# Fitting a nanobody to the loops of ThiS

A surface made largely of loops poses a mixed chemical problem. On the sulfur carrier protein ThiS from Actinomycetes, acidic and basic side chains lie beside exposed backbone and small nonpolar patches, and a binder has to accommodate them all at once. The binder here was a nanobody (VHH), numbered sequentially along its chain.

Target sequence: MTATVNGEAYAPRDGETVLDLVAARLGRPLGPDGQPLDGGRLGVAVAVDRAVVPRGSWSRTALADGQHIDIVTAVQGG

Starting nanobody: QVQLQESGGGLVQAGGSLRLSCAASGSVSSNYRVTWYRQAPGKQREWVATMTILGILFYASSVEGRFTLSRDNAKNTVYLQMNSLKPEDTAVYYCNLLRGGAEYWGQGTQVTVSS

This is the structural model for those sequences.
Amino acid sequence: MTATVNGEAYAPRDGETVLDLVAARLGRPLGPDGQPLDGGRLGVAVAVDRAVVPRGSWSRTALADGQHIDIVTAVQGG
Amino acid sequence: QVQLQESGGGLVQAGGSLRLSCAASGSVSSNYRVTWYRQAPGKQREWVATMTILGILFYASSVEGRFTLSRDNAKNTVYLQMNSLKPEDTAVYYCNLLRGGAEYWGQGTQVTVSS
């Protein structure tokens, strides 16, 4: 059984975390605190099984088969 | 327990090349993220380059096109090839390994680029 990311099947790799998934999906380098190393804004939020994973926790939140992962854009006002 | 050993630093003239190595030993698989940072005297530590757990490569704009990451899984070693070196690349270079939330640092290796 795989996980899902935004409703699509995804096979987590051994040792992969939310940080790794977000960095790969956005094509942006992230530090251990989830902040973009390239200096821009990130603009996304993550939930695993409908629970928000704070940015500071991404590097220690392991991916696992059976999880439902949602990566959503944060819309700025306007 | 993971130990990191950096090597390959030294003194080089501007325009020259060096290859830094970050060798991981101990109970570690090849599934880890490696990030190189550098710190010049009196400055904050600066991100240089990252190889993600998926093998995706990212470079800081100041080094892109001049520095290249590669990995030798048989030796459990990541390399940073540094070409066209400039005096502003002078710093202590550190490798950082991250896997499953565990973070490890090497001791640093000095790179000095003279004009």

All structures and changes in binding came from computation, not experiment.

Initially, the nanobody's CDR2 lay across the target's R13–E16 loop, the helix bearing D20 and A24, and the G27–P29 loop. CDR1 and CDR3 both reached target D14, while framework W47 rested on target P29 and L37. Each candidate was made from the best design so far, the template, and compared with it.

## Candidate 1: L54→F + R99→Y

L54→F + R99→Y rendered the binder neither more nor less potent in the prediction. In CDR2, F54 kept leucine's contact with target R13 and also reached A24. In CDR3, Y99 exchanged arginine's salt bridge to target D14 for a hydrogen bond, while G101 lost its backbone hydrogen bond to target S59. Gains and losses may have balanced, and the template stayed.

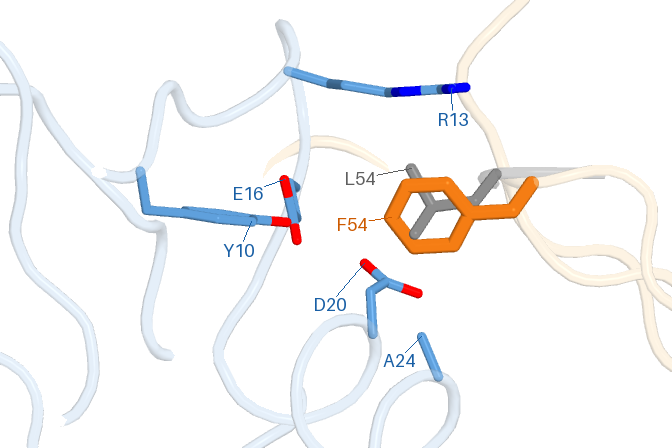
L54→F beside target Y10, R13, E16, D20 and A24, with the old side chain gray, the new one orange and target residues blue. Only one of the repeated predictions is pictured each time, with dashes for its possible hydrogen bonds; the text goes by what most predictions agree on, which may be fewer bonds.

## Candidate 2: F58→R

The F58→R form was predicted to grip the target less tightly. F58, in CDR2, had lain against target G27, R28 and P29. Arginine kept P29 and hydrogen-bonded to the G27 backbone, but neighboring I56 lost target A24. A flexible cation was probably a poor substitute for a flat ring, especially near the target's own R28.

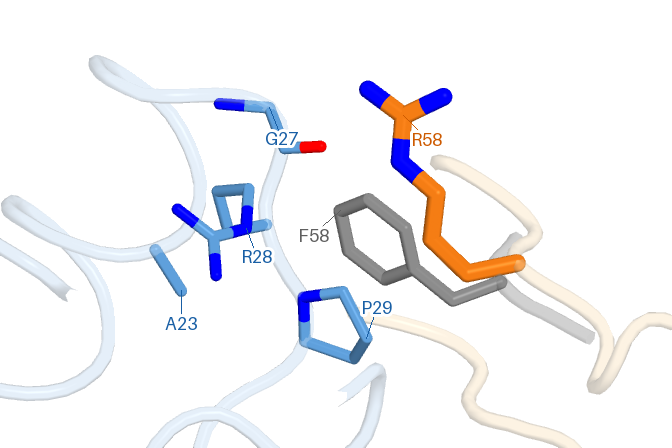
F58→R beside target A23, G27, R28 and P29.

## Candidate 3: F58→H

F58→H was classified as affinity-neutral by the calculation. Of phenylalanine's partners on the target, histidine retained only P29. Aromatic faces stack well against proline, so the smaller ring may have preserved the most useful part of the interaction. The template kept F58.

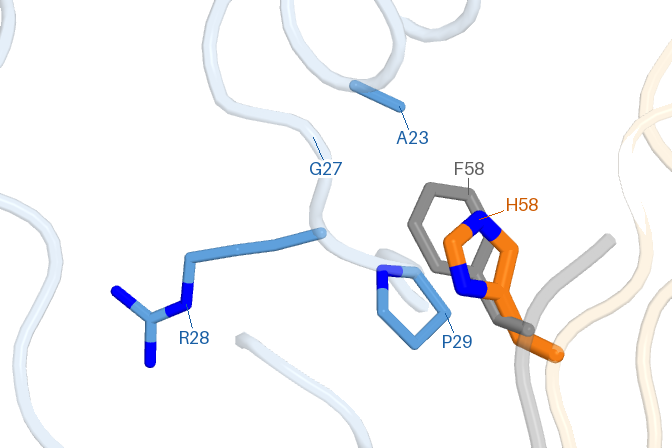
F58→H with target A23, G27, R28 and P29.

## Candidate 4: F58→S

With F58→S, the binder was expected to bind more loosely. Like histidine, serine touched only target P29, and I56 again lost target A24. Such similar contacts could not explain the different outcomes, but serine's lack of a broad face to cover the proline offered a plausible reason.

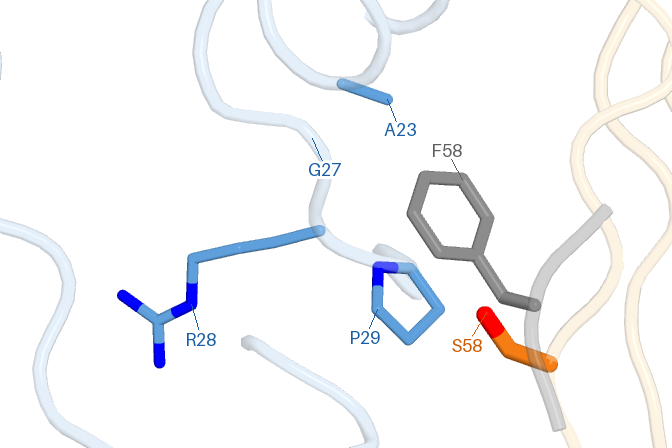
F58→S next to target A23, G27, R28 and P29.

## Candidate 5: R33→M + G101→Y

R33→M + G101→Y made the binder far less potent in the model. R33 in CDR1 had touched target L19, and G101 had bonded backbone to backbone with target S59. The candidate could not be placed reliably on the target, so its contacts were unknown. Either the lost charge or the bulk replacing glycine could have been responsible.

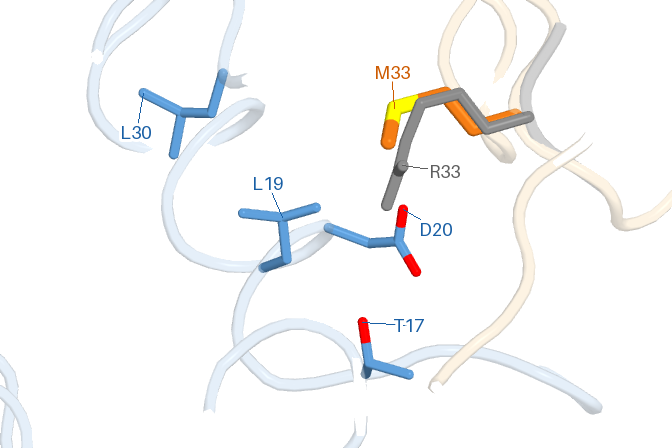
R33→M, laid onto the earlier design's pose, near target T17, L19, D20 and L30.

## Candidate 6: L54→F

The L54→F form had about the same computed grip as the template. Where leucine had touched target R13, the ring spread over R13, E16 and A24. Extra nonpolar contact apparently bought little in these partly charged surroundings. The result also suggested that R99→Y had mattered little in candidate 1.

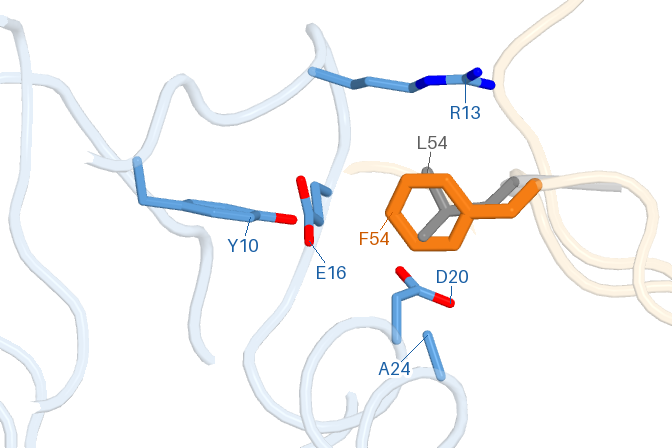
L54→F alone, among target Y10, R13, E16, D20 and A24.

## Candidate 7: L54→H

The prediction classed L54→H as affinity-enhancing. Histidine kept the contact with target R13, reached A24, and formed hydrogen bonds to Y10 and E16, which neither leucine nor phenylalanine could offer. A compact ring with polar nitrogens seemed to suit this mixed patch, even though binder N31 lost its bond to the target's D14 backbone. This candidate became the template.

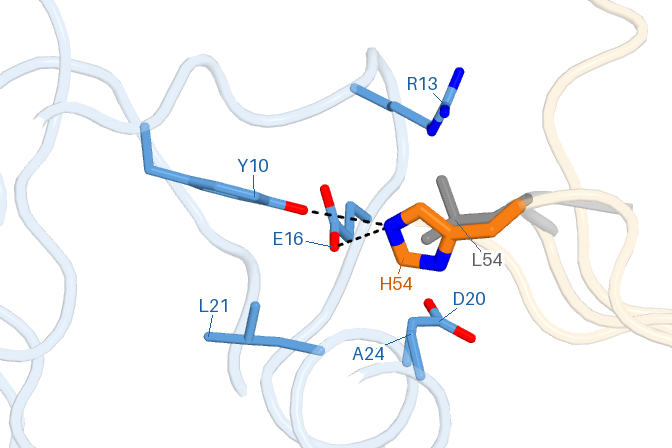
L54→H among target Y10, R13, E16, D20, L21 and A24.

## Candidate 8: F58→A

For F58→A, modelled binding was much looser. Alanine reached only target P29, and the nanobody shifted on the target. Binder W47 lost P29, while R33 traded a hydrogen bond to the target's L30 backbone for bonds to T17 and S59 and a salt bridge with D20. Those new polar contacts did not compensate, suggesting that the ring had helped to seat the whole binder.

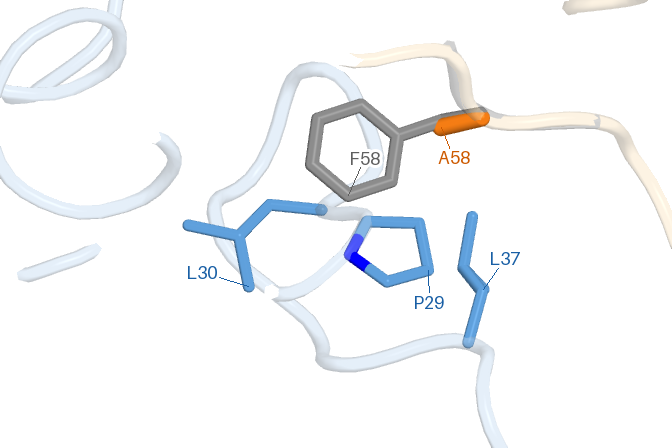
F58→A, with the old binder laid onto the new pose, near target P29, L30 and L37.

## Candidate 9: I53→F + H54→Y

I53→F + H54→Y left the binder less potent, according to the prediction. In CDR2, F53 added target R13 to isoleucine's contacts with G15, E16 and D20. Y54 retained the hydrogen bonds to target Y10 and E16 but gave up R13 as it settled against E16 and D20, and I56 lost target A24. Adjacent large rings may have crowded the loop, although neither mutation could be blamed individually.

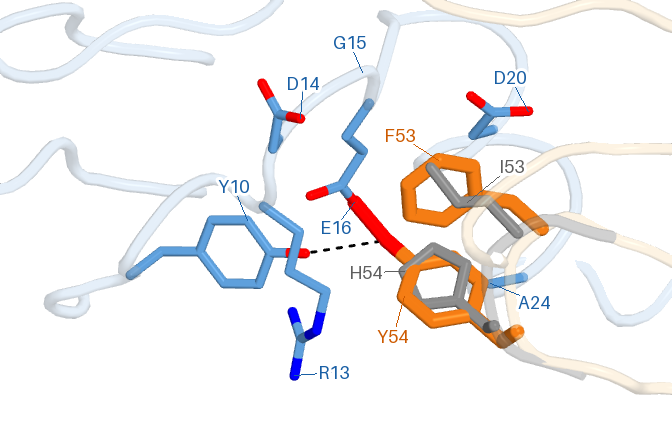
I53→F + H54→Y against target Y10, R13, D14, G15, E16, D20 and A24.

## Candidate 10: G100→Y

The G100→Y form was computed to hold the target more tightly. This CDR3 glycine had offered only a backbone hydrogen bond to target G15. Tyrosine still bonded to the G15 backbone and also lay against G15, T17 and A62. Because a glycine in the target leaves its backbone accessible, the ring probably covered surface that had gone unused. Y100 joined H54 in the template.

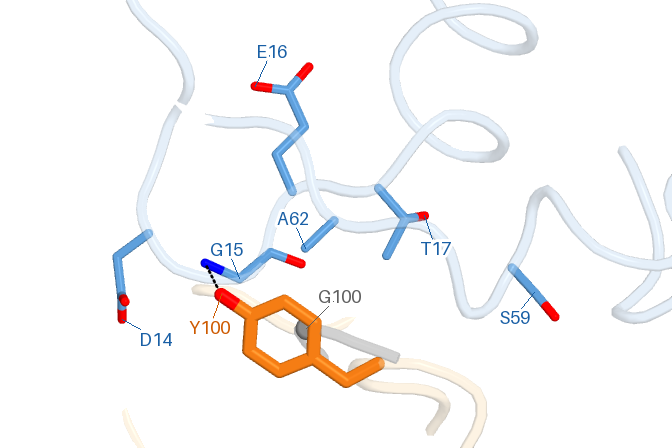
G100→Y beside target D14, G15, E16, T17, S59 and A62.

## Candidate 11: I53→F + E103→Q

I53→F + E103→Q fell in the affinity-enhancing class of predictions. I53 had touched target E16 and D20 and made a backbone hydrogen bond to R13, whereas F53 lay across R13, G15, E16 and D20. In CDR3, Q103 touched target P32 just as glutamate had. Binder N31 and R99 lost interactions with target D14, including R99's salt bridge.

Broader coverage by the ring, removal of a charge beside proline, or both could have helped. The two mutations entered the template together.

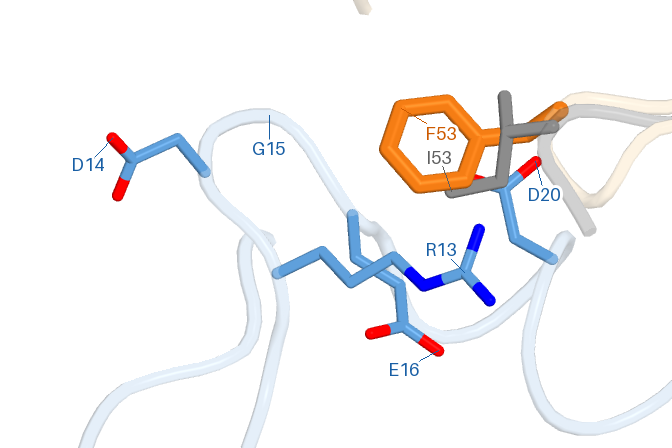
I53→F over target R13, D14, G15, E16 and D20.

## Candidate 12: H54→E

With H54→E, predicted binding loosened greatly. In this template, histidine hydrogen-bonded to target E16 and rested on D20 and A24. Glutamate gave up those interactions and formed a salt bridge with target R13, but brought its negative charge close to E16. Repulsion and lost packing probably outweighed the new ion pair.

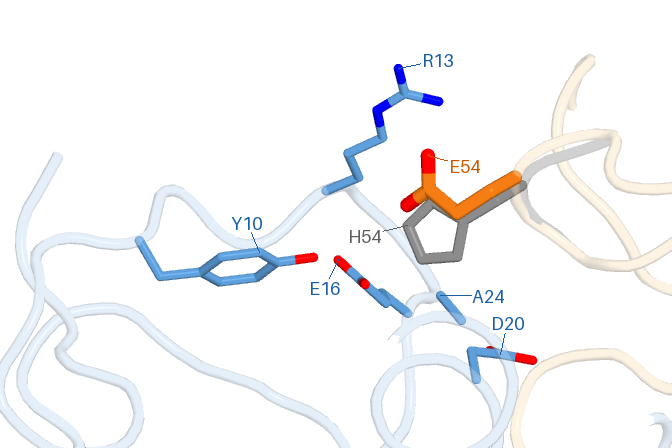
H54→E among target Y10, R13, E16, D20 and A24.

## Candidate 13: F53→W + G101→T

F53→W + G101→T rendered the modelled binder far less potent. Tryptophan touched the same target residues as phenylalanine: R13, G15, E16 and D20. T101 lost glycine's backbone bond to target S59 and found no lasting contact in its place. Branched threonine may have disfavored the shape of CDR3, but the pair alone could not apportion the loss.

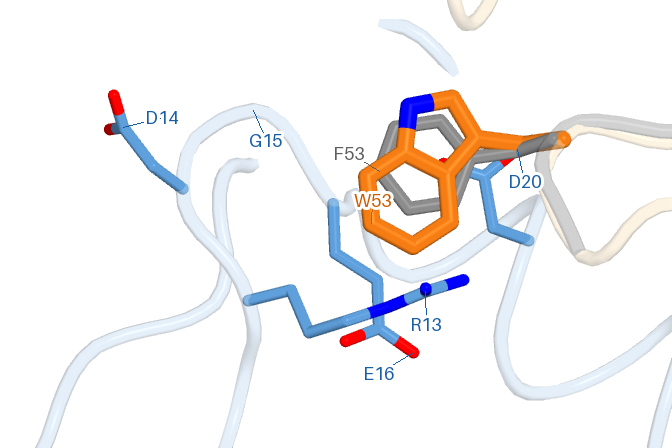
F53→W, from the double mutant, over target R13, D14, G15, E16 and D20.

## Candidate 14: F58→M

The F58→M form had a weaker predicted grip. Methionine preserved the contacts with target G27, R28 and P29, so the contacts alone did not explain the decline. Since histidine had been tolerated while touching less, a rigid aromatic face seemed to matter more here than reach or hydrophobicity.

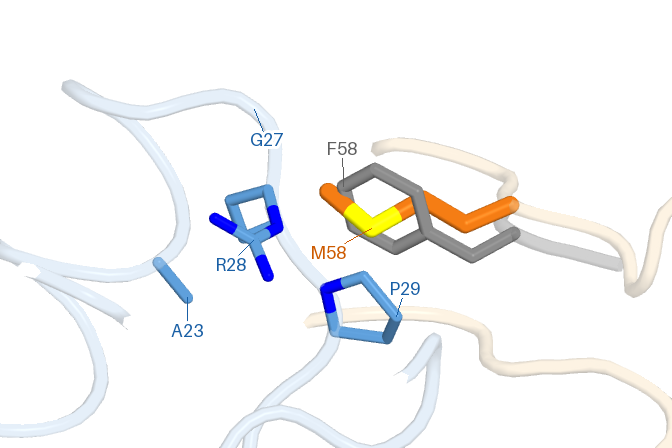
F58→M against target A23, G27, R28 and P29.

## Candidate 15: H54→K

H54→K was classified as strongly affinity-reducing in the model. Lysine formed a salt bridge with target E16 and a hydrogen bond to Y10, but lost histidine's packing on D20 and A24. Both charges had now fared badly at this position despite forming ion pairs. Each may have paid too much to shed water while giving up the ring's fit against the helix.

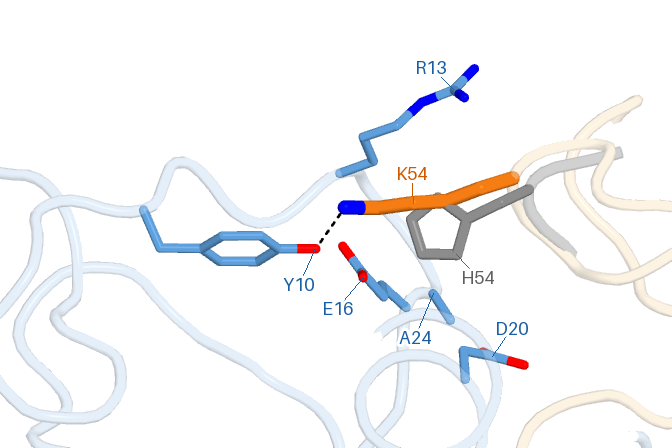
H54→K among target Y10, R13, E16, D20 and A24.

## Candidate 16: R33→T

With R33→T, the binder was expected to bind about as well as the template. Arginine had by now acquired a salt bridge with target D20 and a hydrogen bond to the G15 backbone, whereas threonine only grazed D20. Those interactions apparently brought little net benefit, perhaps because water satisfied the same groups nearly as well. The template retained R33.

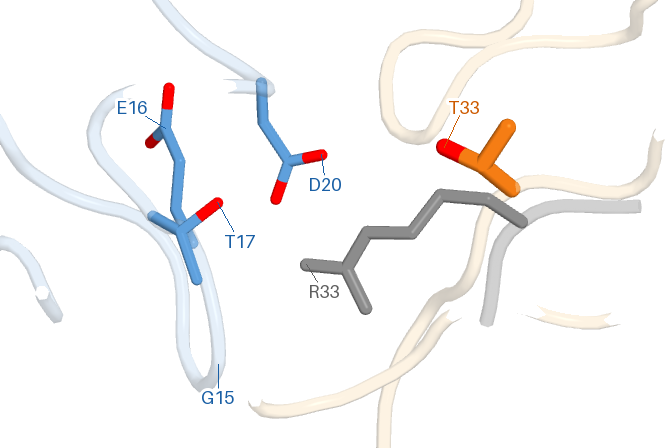
R33→T near target G15, E16, T17 and D20.

## Candidate 17: F58→D + L98→I

F58→D + L98→I sharply reduced the binder's predicted potency. F58 had covered target G27, R28 and P29, and L98 in CDR3 had touched target P32. No dependable arrangement of the complex emerged. Replacing the ring with a small acid was the likelier cause, given the other results at position 58, but a contribution from L98→I could not be excluded.

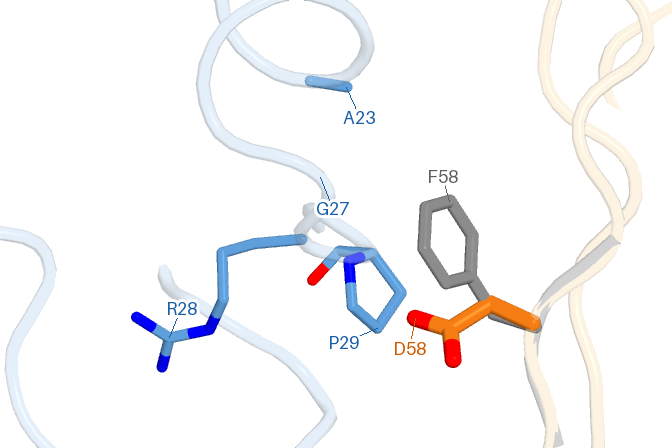
F58→D, laid onto the earlier design's pose, beside target A23, G27, R28 and P29.

## Candidate 18: F53→W

The F53→W form gripped the target less tightly in the prediction. It still contacted target R13, G15, E16 and D20, so no lost partner explained the result; the larger ring may simply have fitted less well. The loss was smaller than in candidate 13, implying that G101→T had added a cost of its own there.

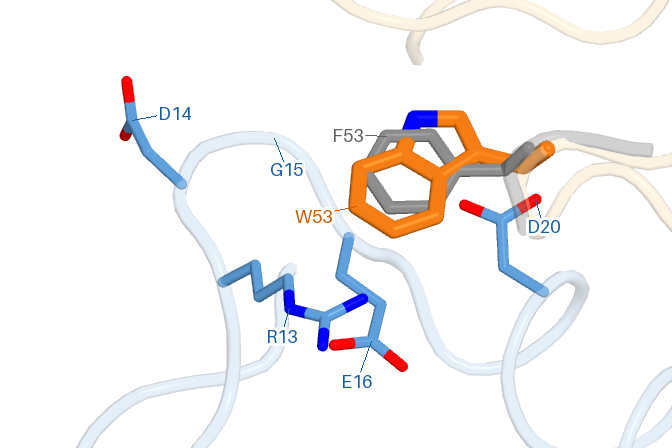
F53→W alone, over target R13, D14, G15, E16 and D20.

## The resulting design

The best design was candidate 11, carrying I53→F + L54→H + G100→Y + E103→Q. Its predicted binding was far better than that of the starting nanobody, and its interface was modelled with confidence.

Final nanobody: QVQLQESGGGLVQAGGSLRLSCAASGSVSSNYRVTWYRQAPGKQREWVATMTFHGILFYASSVEGRFTLSRDNAKNTVYLQMNSLKPEDTAVYYCNLLRYGAQYWGQGTQVTVSS

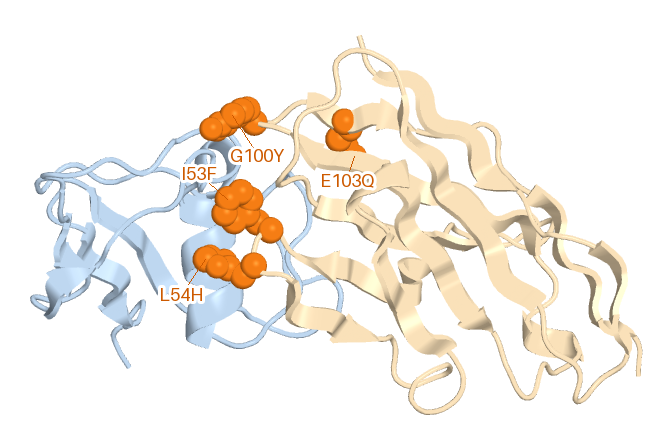
The whole final complex, with the target pale blue, the binder pale orange and the side chains that differ from the start as orange spheres.

## What ThiS asked of a binder

The predictions favored rings of suitable size laid over the target's loops and adjoining helix. Binder position 58 preferred an aromatic face on target P29, either phenylalanine or histidine, supported by W47 on P29 and I56 on A24. Position 54 favored compact, polar histidine, which could hydrogen-bond to target E16 while resting on the helix. Position 100 favored tyrosine over target G15 and T17. At position 53, phenylalanine across target R13, G15, E16 and D20 outperformed tryptophan, although its gain over isoleucine appeared only together with Q103, which sat with L98 on target P32.

The predictions argued against small or flexible side chains at binder position 58, either charge at 54, and extra bulk at 53. Glycine remained the safest choice at 101, though its replacements were tried only alongside other mutations. Salt bridges were a poor guide: those made by R33 and R99 appeared dispensable, and new ones at 54 accompanied large losses. On this charged surface, the models favored close-fitting, uncharged rings that offered a hydrogen bond where the target had a partner for it.